The target is the lysozyme inhibitor LprI-like N-terminal domain-containing protein from Maricaulis, possibly one domain of it: MMLMSILAAATLFTAQGDKPVPAAARAMPQLSASDTVALCLGRRDGTSRACIGDFTEACIRLNEDGETNAGMIGCTAQELEAWDAALNEAYDALRARHDGTRATALRDAQRAWIAKRDADCAFLASIFEGGSHASLEQTSCLMTETAERTIVLRDWSENYPPF

The starting design is a 71-residue minibinder: MPWRRRRSDDDDDEWIERQIEFIRYALGEMAEQAESGGPGGMSEKDRKLFQKLLQVLAALIAAREERRRRR

Folding the sequences together gives this model.
Amino acid sequence: MMLMSILAAATLFTAQGDKPVPAAARAMPQLSASDTVALCLGRRDGTSRACIGDFTEACIRLNEDGETNAGMIGCTAQELEAWDAALNEAYDALRARHDGTRATALRDAQRAWIAKRDADCAFLASIFEGGSHASLEQTSCLMTETAERTIVLRDWSENYPPF
Amino acid sequence: MPWRRRRSDDDDDEWIERQIEFIRYALGEMAEQAESGGPGGMSEKDRKLFQKLLQVLAALIAAREERRRRR
């Protein structure tokens, strides 16, 4: 009873499709950056770090101009935007559970982290003397660091309750 | 980290297999959550995501079968 197979469920849904099949020129459906980040953060096996960059890789592979420098920057920026939203949610949830000197300390820690992230990513970008390579390096650094911090804030909420 | 400029057909096949495994894993976790999460099963948001994952999985399997026929 509790072993409803994923394969059986998938077979049932695909067997019920009666809509026109998309033309051969139609792109394969892709998860949004938000959905991809939510699935990554929802992993219960402790592997959320392993799926950082998953939206970016899919975006680069599935979009016609994705492998250009501009395409790679655009794909990475979309994942960064999704991680930034997740970061803000994790921070707001954690901040709501603390007051007084602990809330001040959390805000100070977050500001220090933002400053460090921005400085580190600007340094890495400076190695490339500007241009699209520097922009890609900076955007990728920001995306990865923002994702890592989101996971850290989630771990703090889980492991350090306010009581 | 530098992205690959050119990918082989083997690299694309391996990426497709990784996506299939990731989606199956996600569907499995969602199904287990619905069974153990108490009354009501999945939320409306989770049902929509589950349905989207099934659509993506079907497209990945179709892409894999098409590529197998071309070899």

The site combines a proline-rich stretch of the target, from K19 to L31, with a helical surface bearing L39, A58, R61 and L62 and a charged loop from R43 to D45. The binder meets it with two helices and an N-terminal loop. All structures and effects described here come from computation, and none has been confirmed by experiment. Each round tests a mutation on the baseline, the best design up to that point.

## Round 1: I23V

Binder I23, in the first helix, has no consistent contact with the target. With I23V, predicted affinity increases, and the mutation joins the baseline. Valine makes no consistent contact either, but the binder shifts on the target. Losing a methyl group may let it settle differently, though no direct interaction explains the gain.

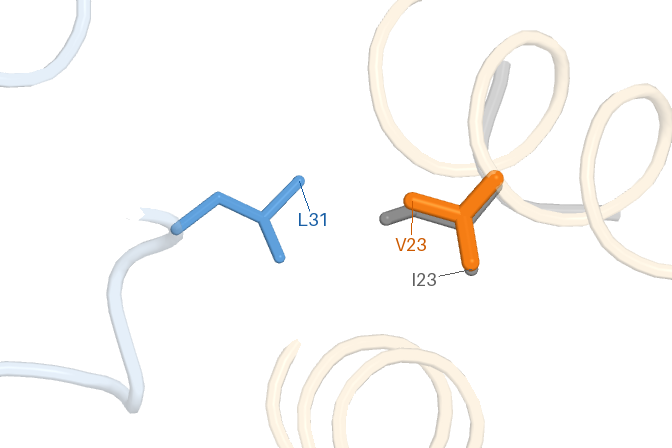
I23V near target L31, with the old side chain in gray, the new one in orange and target residues in blue. In every panel, a dashed line is a polar contact in that particular model; a bond that most other predictions lack is treated as absent in the text.

## Round 2: P2F

P2, in the binder's N-terminal loop, only grazes target S140. P2F leaves predicted binding essentially unchanged and is not kept. The phenylalanine finds no lasting partner, so its extra hydrophobic surface apparently goes unused.

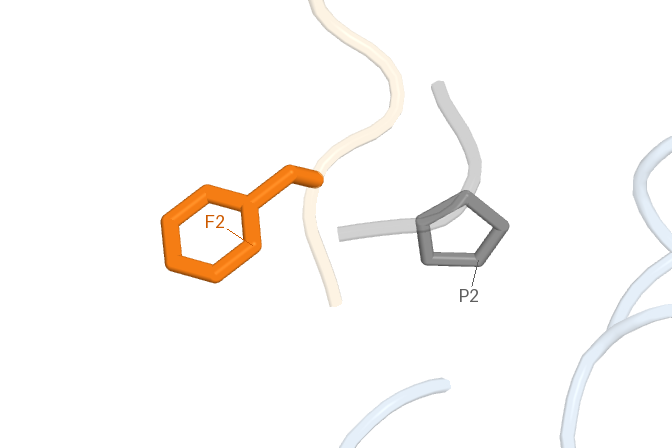
P2F, with the old binder laid onto the new pose and no target residue close enough to draw.

## Round 3: E29Y

Binder E29, in the first helix, lies against target R44 and hydrogen-bonds to its backbone. E29Y is strongly disfavored by the calculation and is dropped. The variant has no reliable placement on the target. A bulky ring may be hard to accommodate beside this loop.

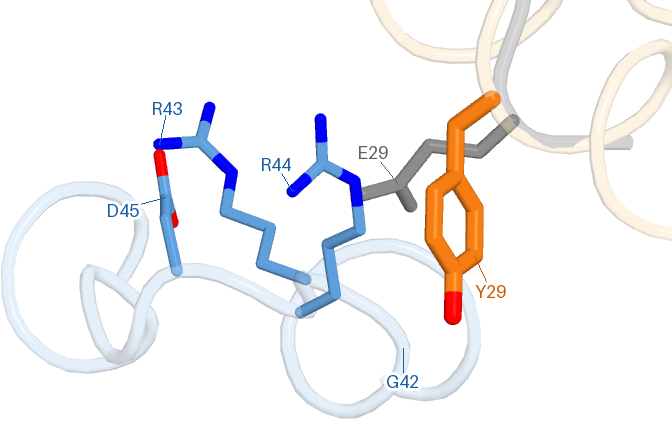
E29Y beside target G42, R43, R44 and D45.

## Round 4: Q19M

Q19, also in the binder's first helix, makes no regular contact with the target. The predicted effect of Q19M is positive, and it is carried forward.

Methionine makes no regular contact itself, but the binder moves. Its F22 now reaches target C40, Y25 hydrogen-bonds to the backbone of target R44, and Q55 rests on target P29. Binder R18 also loses its close approach to the like-charged target R61. The benefit is probably indirect, arising from a better fit elsewhere.

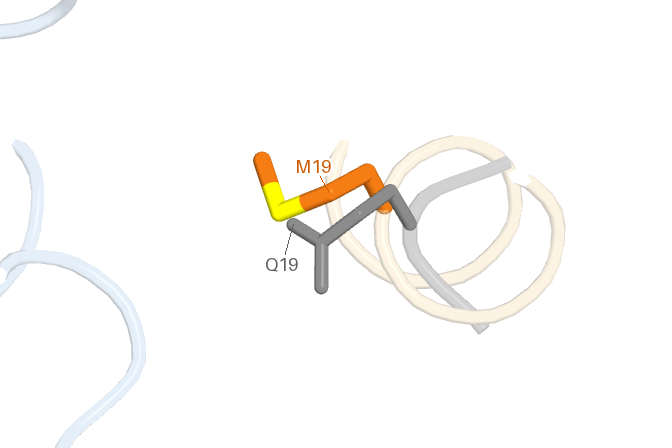
Q19M, with no target residue near enough to be shown.

## Round 5: F22N

Binder F22 sits in the first helix against target T36, L39, C40 and C51. F22N sharply reduces predicted binding, so the baseline stands. No dependable pose emerges. Asparagine is short and polar, and probably can neither cover this largely nonpolar patch nor reach a compensating partner.

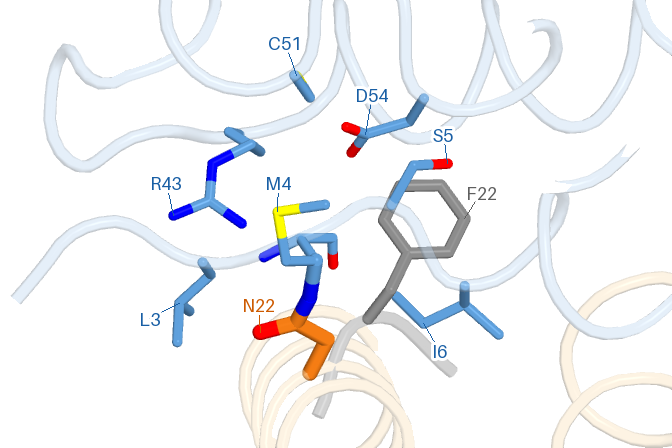
F22N with target residues including R43, C51 and D54.

## Round 6: R67M

R67, late in the binder's second helix, has no stable partner on the target. R67M is computed to be favorable and enters the baseline alongside I23V and Q19M.

The methionine packs against target P22. Binder W15 gains contact with target A25 and M28, and binder A63 with target A25, although binder R18 loses a salt bridge to target E57. A flexible nonpolar side chain suits a proline ring, and may help draw this stretch of the target against the binder.

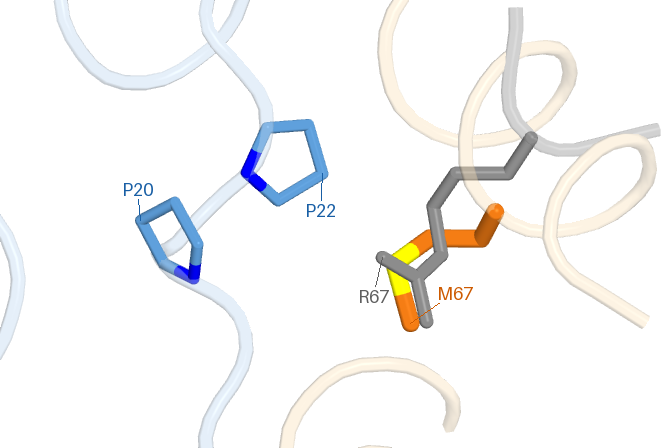
R67M next to target P20 and P22.

## Round 7: A63Q

Binder A63, a helical turn earlier, nestles against target P22 and A25. Predicted affinity decreases steeply with A63Q, which is discarded.

Glutamine only brushes target M28, and the pose shifts. Binder W15 loses target A25 and M28, and binder I16 loses target P22, while new contacts elsewhere fail to compensate. The longer, polar side chain likely pries apart surfaces that alanine lets meet.

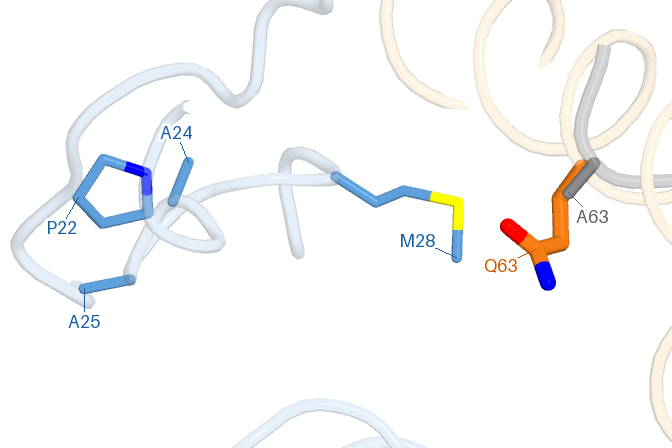
A63Q among target P22, A24, A25 and M28.

## Round 8: E66Y

E66, in the binder's second helix, touches target P22 and hydrogen-bonds to the backbone of target A23. The predicted effect of E66Y is negative, and glutamate stays.

Tyrosine still touches P22 but lacks the hydrogen bond. Binder R18 regains its salt bridge to target E57, while W15 and I16 lose the same contacts as in the previous round. The glutamate may help position the proline-rich stretch for these other residues.

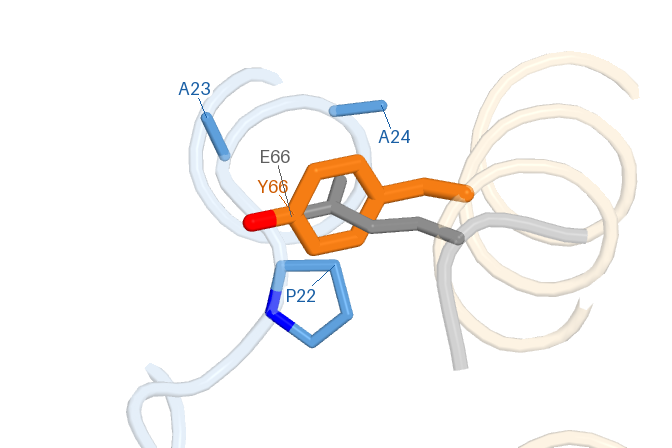
E66Y alongside target P22, A23 and A24.

## Round 9: A26L

Binder A26, in the first helix, rests on target L39. A26L is computed to be highly unfavorable and is set aside. The complex has no trustworthy pose. Leucine would suit L39 chemically, so the likely problem is too little room.

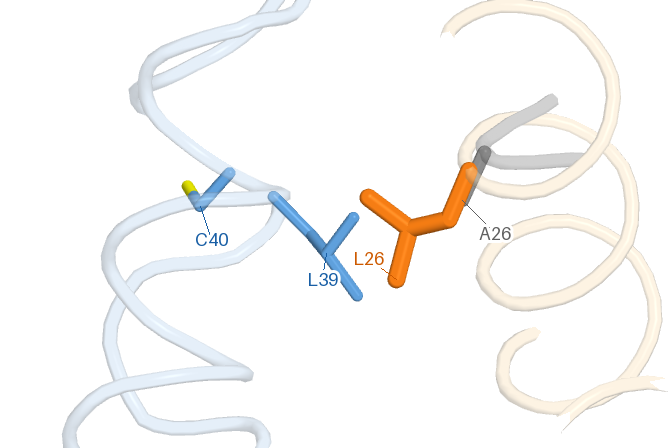
A26L near target L39 and C40, with the variant laid onto the earlier design's pose.

## Round 10: W15Y

Binder W15, in the first helix, spans target A25, M28, A58, R61 and L62. W15Y causes a large drop in predicted affinity and is not retained. The binder can no longer be placed with confidence. Tyrosine is aromatic too, but its smaller ring probably cannot link the proline-rich stretch to the target helix as tryptophan does.

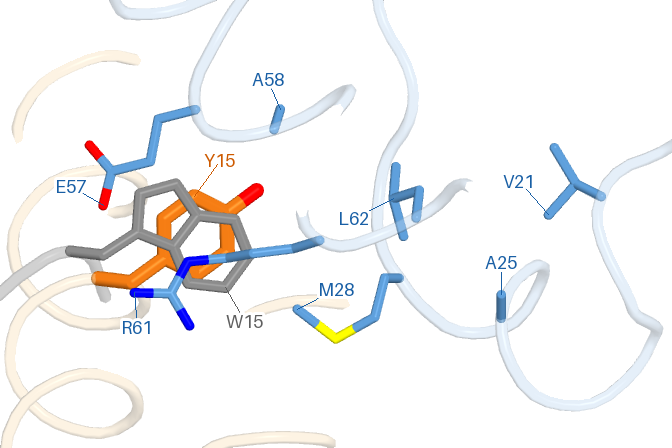
W15Y amid target residues including A25, M28, A58, R61 and L62.

## Round 11: M1P

The binder's first residue, M1, lightly touches target E137 and S140. With M1P, predicted binding is about the same, and so the baseline holds. Proline just skims E137, suggesting that the tip of the chain contributes little.

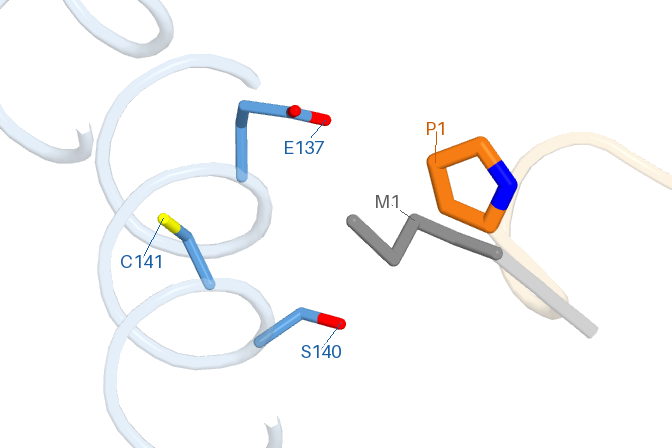
M1P near target E137, S140 and C141.

## Round 12: L49K

Binder L49, in the second helix, packs against target D35 and L39. The calculation strongly disfavors L49K, and leucine remains.

Lysine forms a salt bridge with D35 but gives up the packing against L39. A charge pair exposed to water often yields little, and here it probably cannot repay the lost hydrophobic contact.

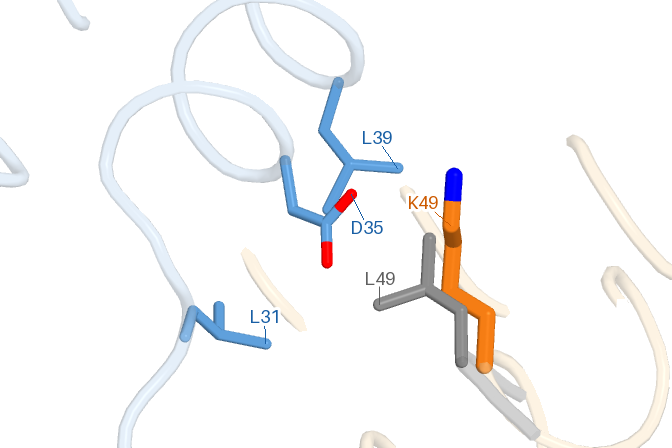
L49K with target L31, D35 and L39.

## Round 13: E29A

In the current baseline, binder E29 forms a salt bridge with target R44. E29A has a roughly neutral predicted effect and is not adopted.

Alanine makes no lasting contact, while binder R7 gains a hydrogen bond to the backbone of target K19. The salt bridge appears dispensable, suggesting that E29Y suffered from the added ring more than from the missing glutamate.

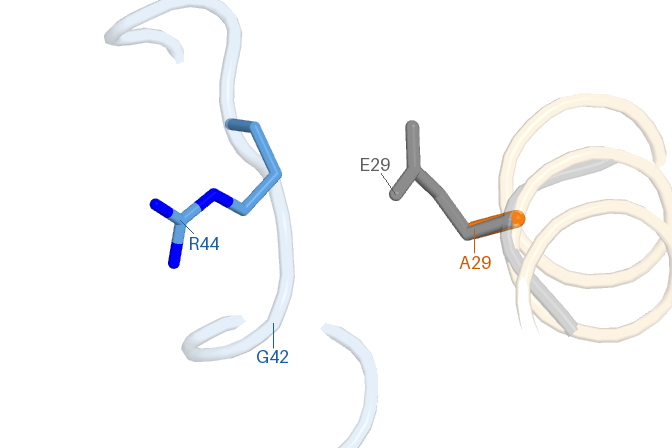
E29A beside target G42 and R44.

## Round 14: F22R

Binder F22 still covers target T36, L39, C40 and C51. F22R leaves predicted affinity about level, and the baseline keeps phenylalanine.

Arginine lies along target C51 and D54, forms a salt bridge with D54 and hydrogen-bonds to the backbone of A50. However, it sits near the like-charged target R43, binder R18 loses its own bridge to D54, and binder L49 loses target L39. These gains and losses seem to cancel. Unlike asparagine, arginine may be long enough both to pack and to reach polar partners.

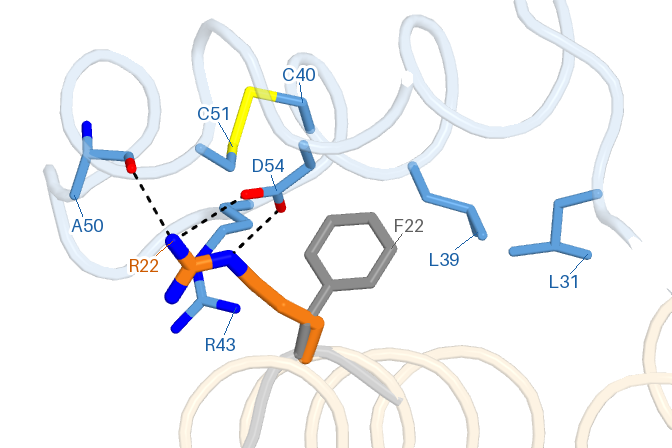
F22R with target residues including R43, A50, C51 and D54.

## Round 15: W15L

Binder W15 continues to link target A25 and M28 with A58, R61 and L62. Predicted binding is greatly reduced by W15L, which is left out.

Leucine touches only target E57 and R61. Binder M19 picks up target A58 and L62, but binder I16 loses target P22 and binder E21 loses its salt bridge to target R43. Together with W15Y, this suggests that the site needs the breadth of tryptophan's double ring.

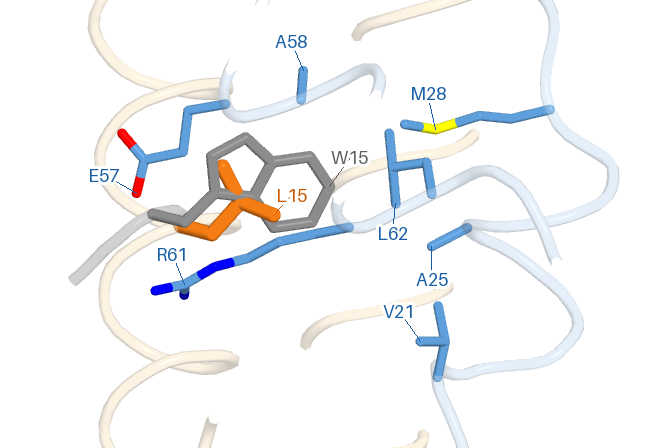
W15L amid target residues including A25, M28, E57, R61 and L62.

## Round 16: R70Y

R70, near the end of the binder's second helix, hydrogen-bonds to the backbone of target P20. R70Y is computed to be unfavorable and is not carried forward. Tyrosine finds no stable contact, and binder W15 loses target A25. Arginine's long reach probably helps tether the proline-rich stretch.

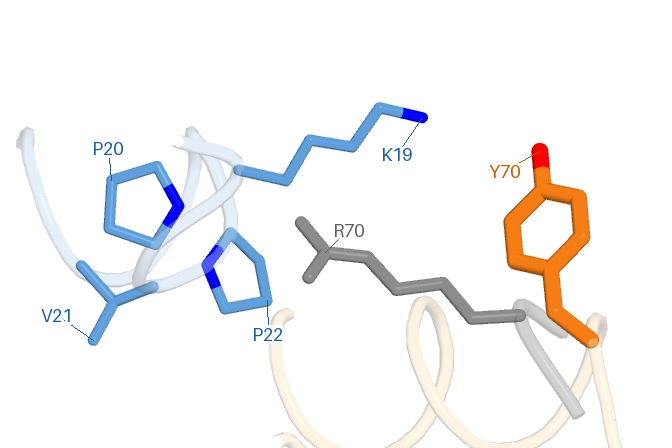
R70Y near target K19, P20, V21 and P22.

## What the predictions favor

The best design overall carries I23V/Q19M/R67M, with a confidently modelled interface and much higher predicted affinity than the start: MPWRRRRSDDDDDEWIERMIEFVRYALGEMAEQAESGGPGGMSEKDRKLFQKLLQVLAALIAAREEMRRRR

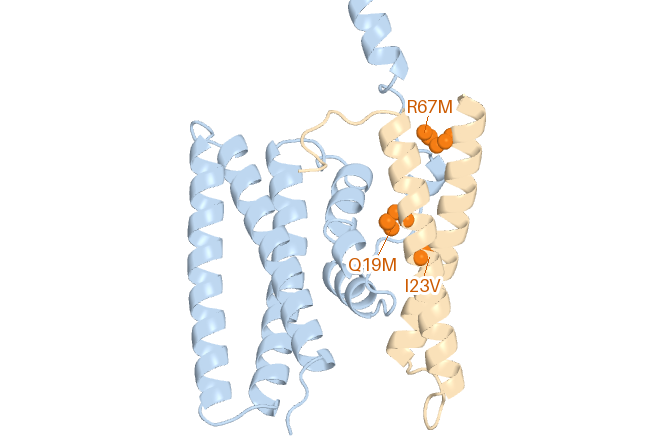
The final complex, with the target in pale blue, the binder in pale orange and side chains that differ from the start as orange spheres.

The predictions favor a binder built around W15, which joins the target's proline-rich stretch to the helix bearing R61. That stretch is also best met by a small A63, a nonpolar M67, and backbone hydrogen bonds from E66 and R70. Around target L39, the binder does best with a small A26 and a hydrophobic L49. Position 22 takes phenylalanine or arginine, apparently needing size or reach. V23 and M19 seem to help indirectly, through the pose.

The binder's first two positions tolerate the changes tried, and position 29 can lose its salt bridge. The changes to avoid are shrinking W15, placing a short polar residue at 22, adding bulk at 26, 29 or 63, and trading the packing at 49 for a charge or the hydrogen bonds at 66 and 70 for a tyrosine ring.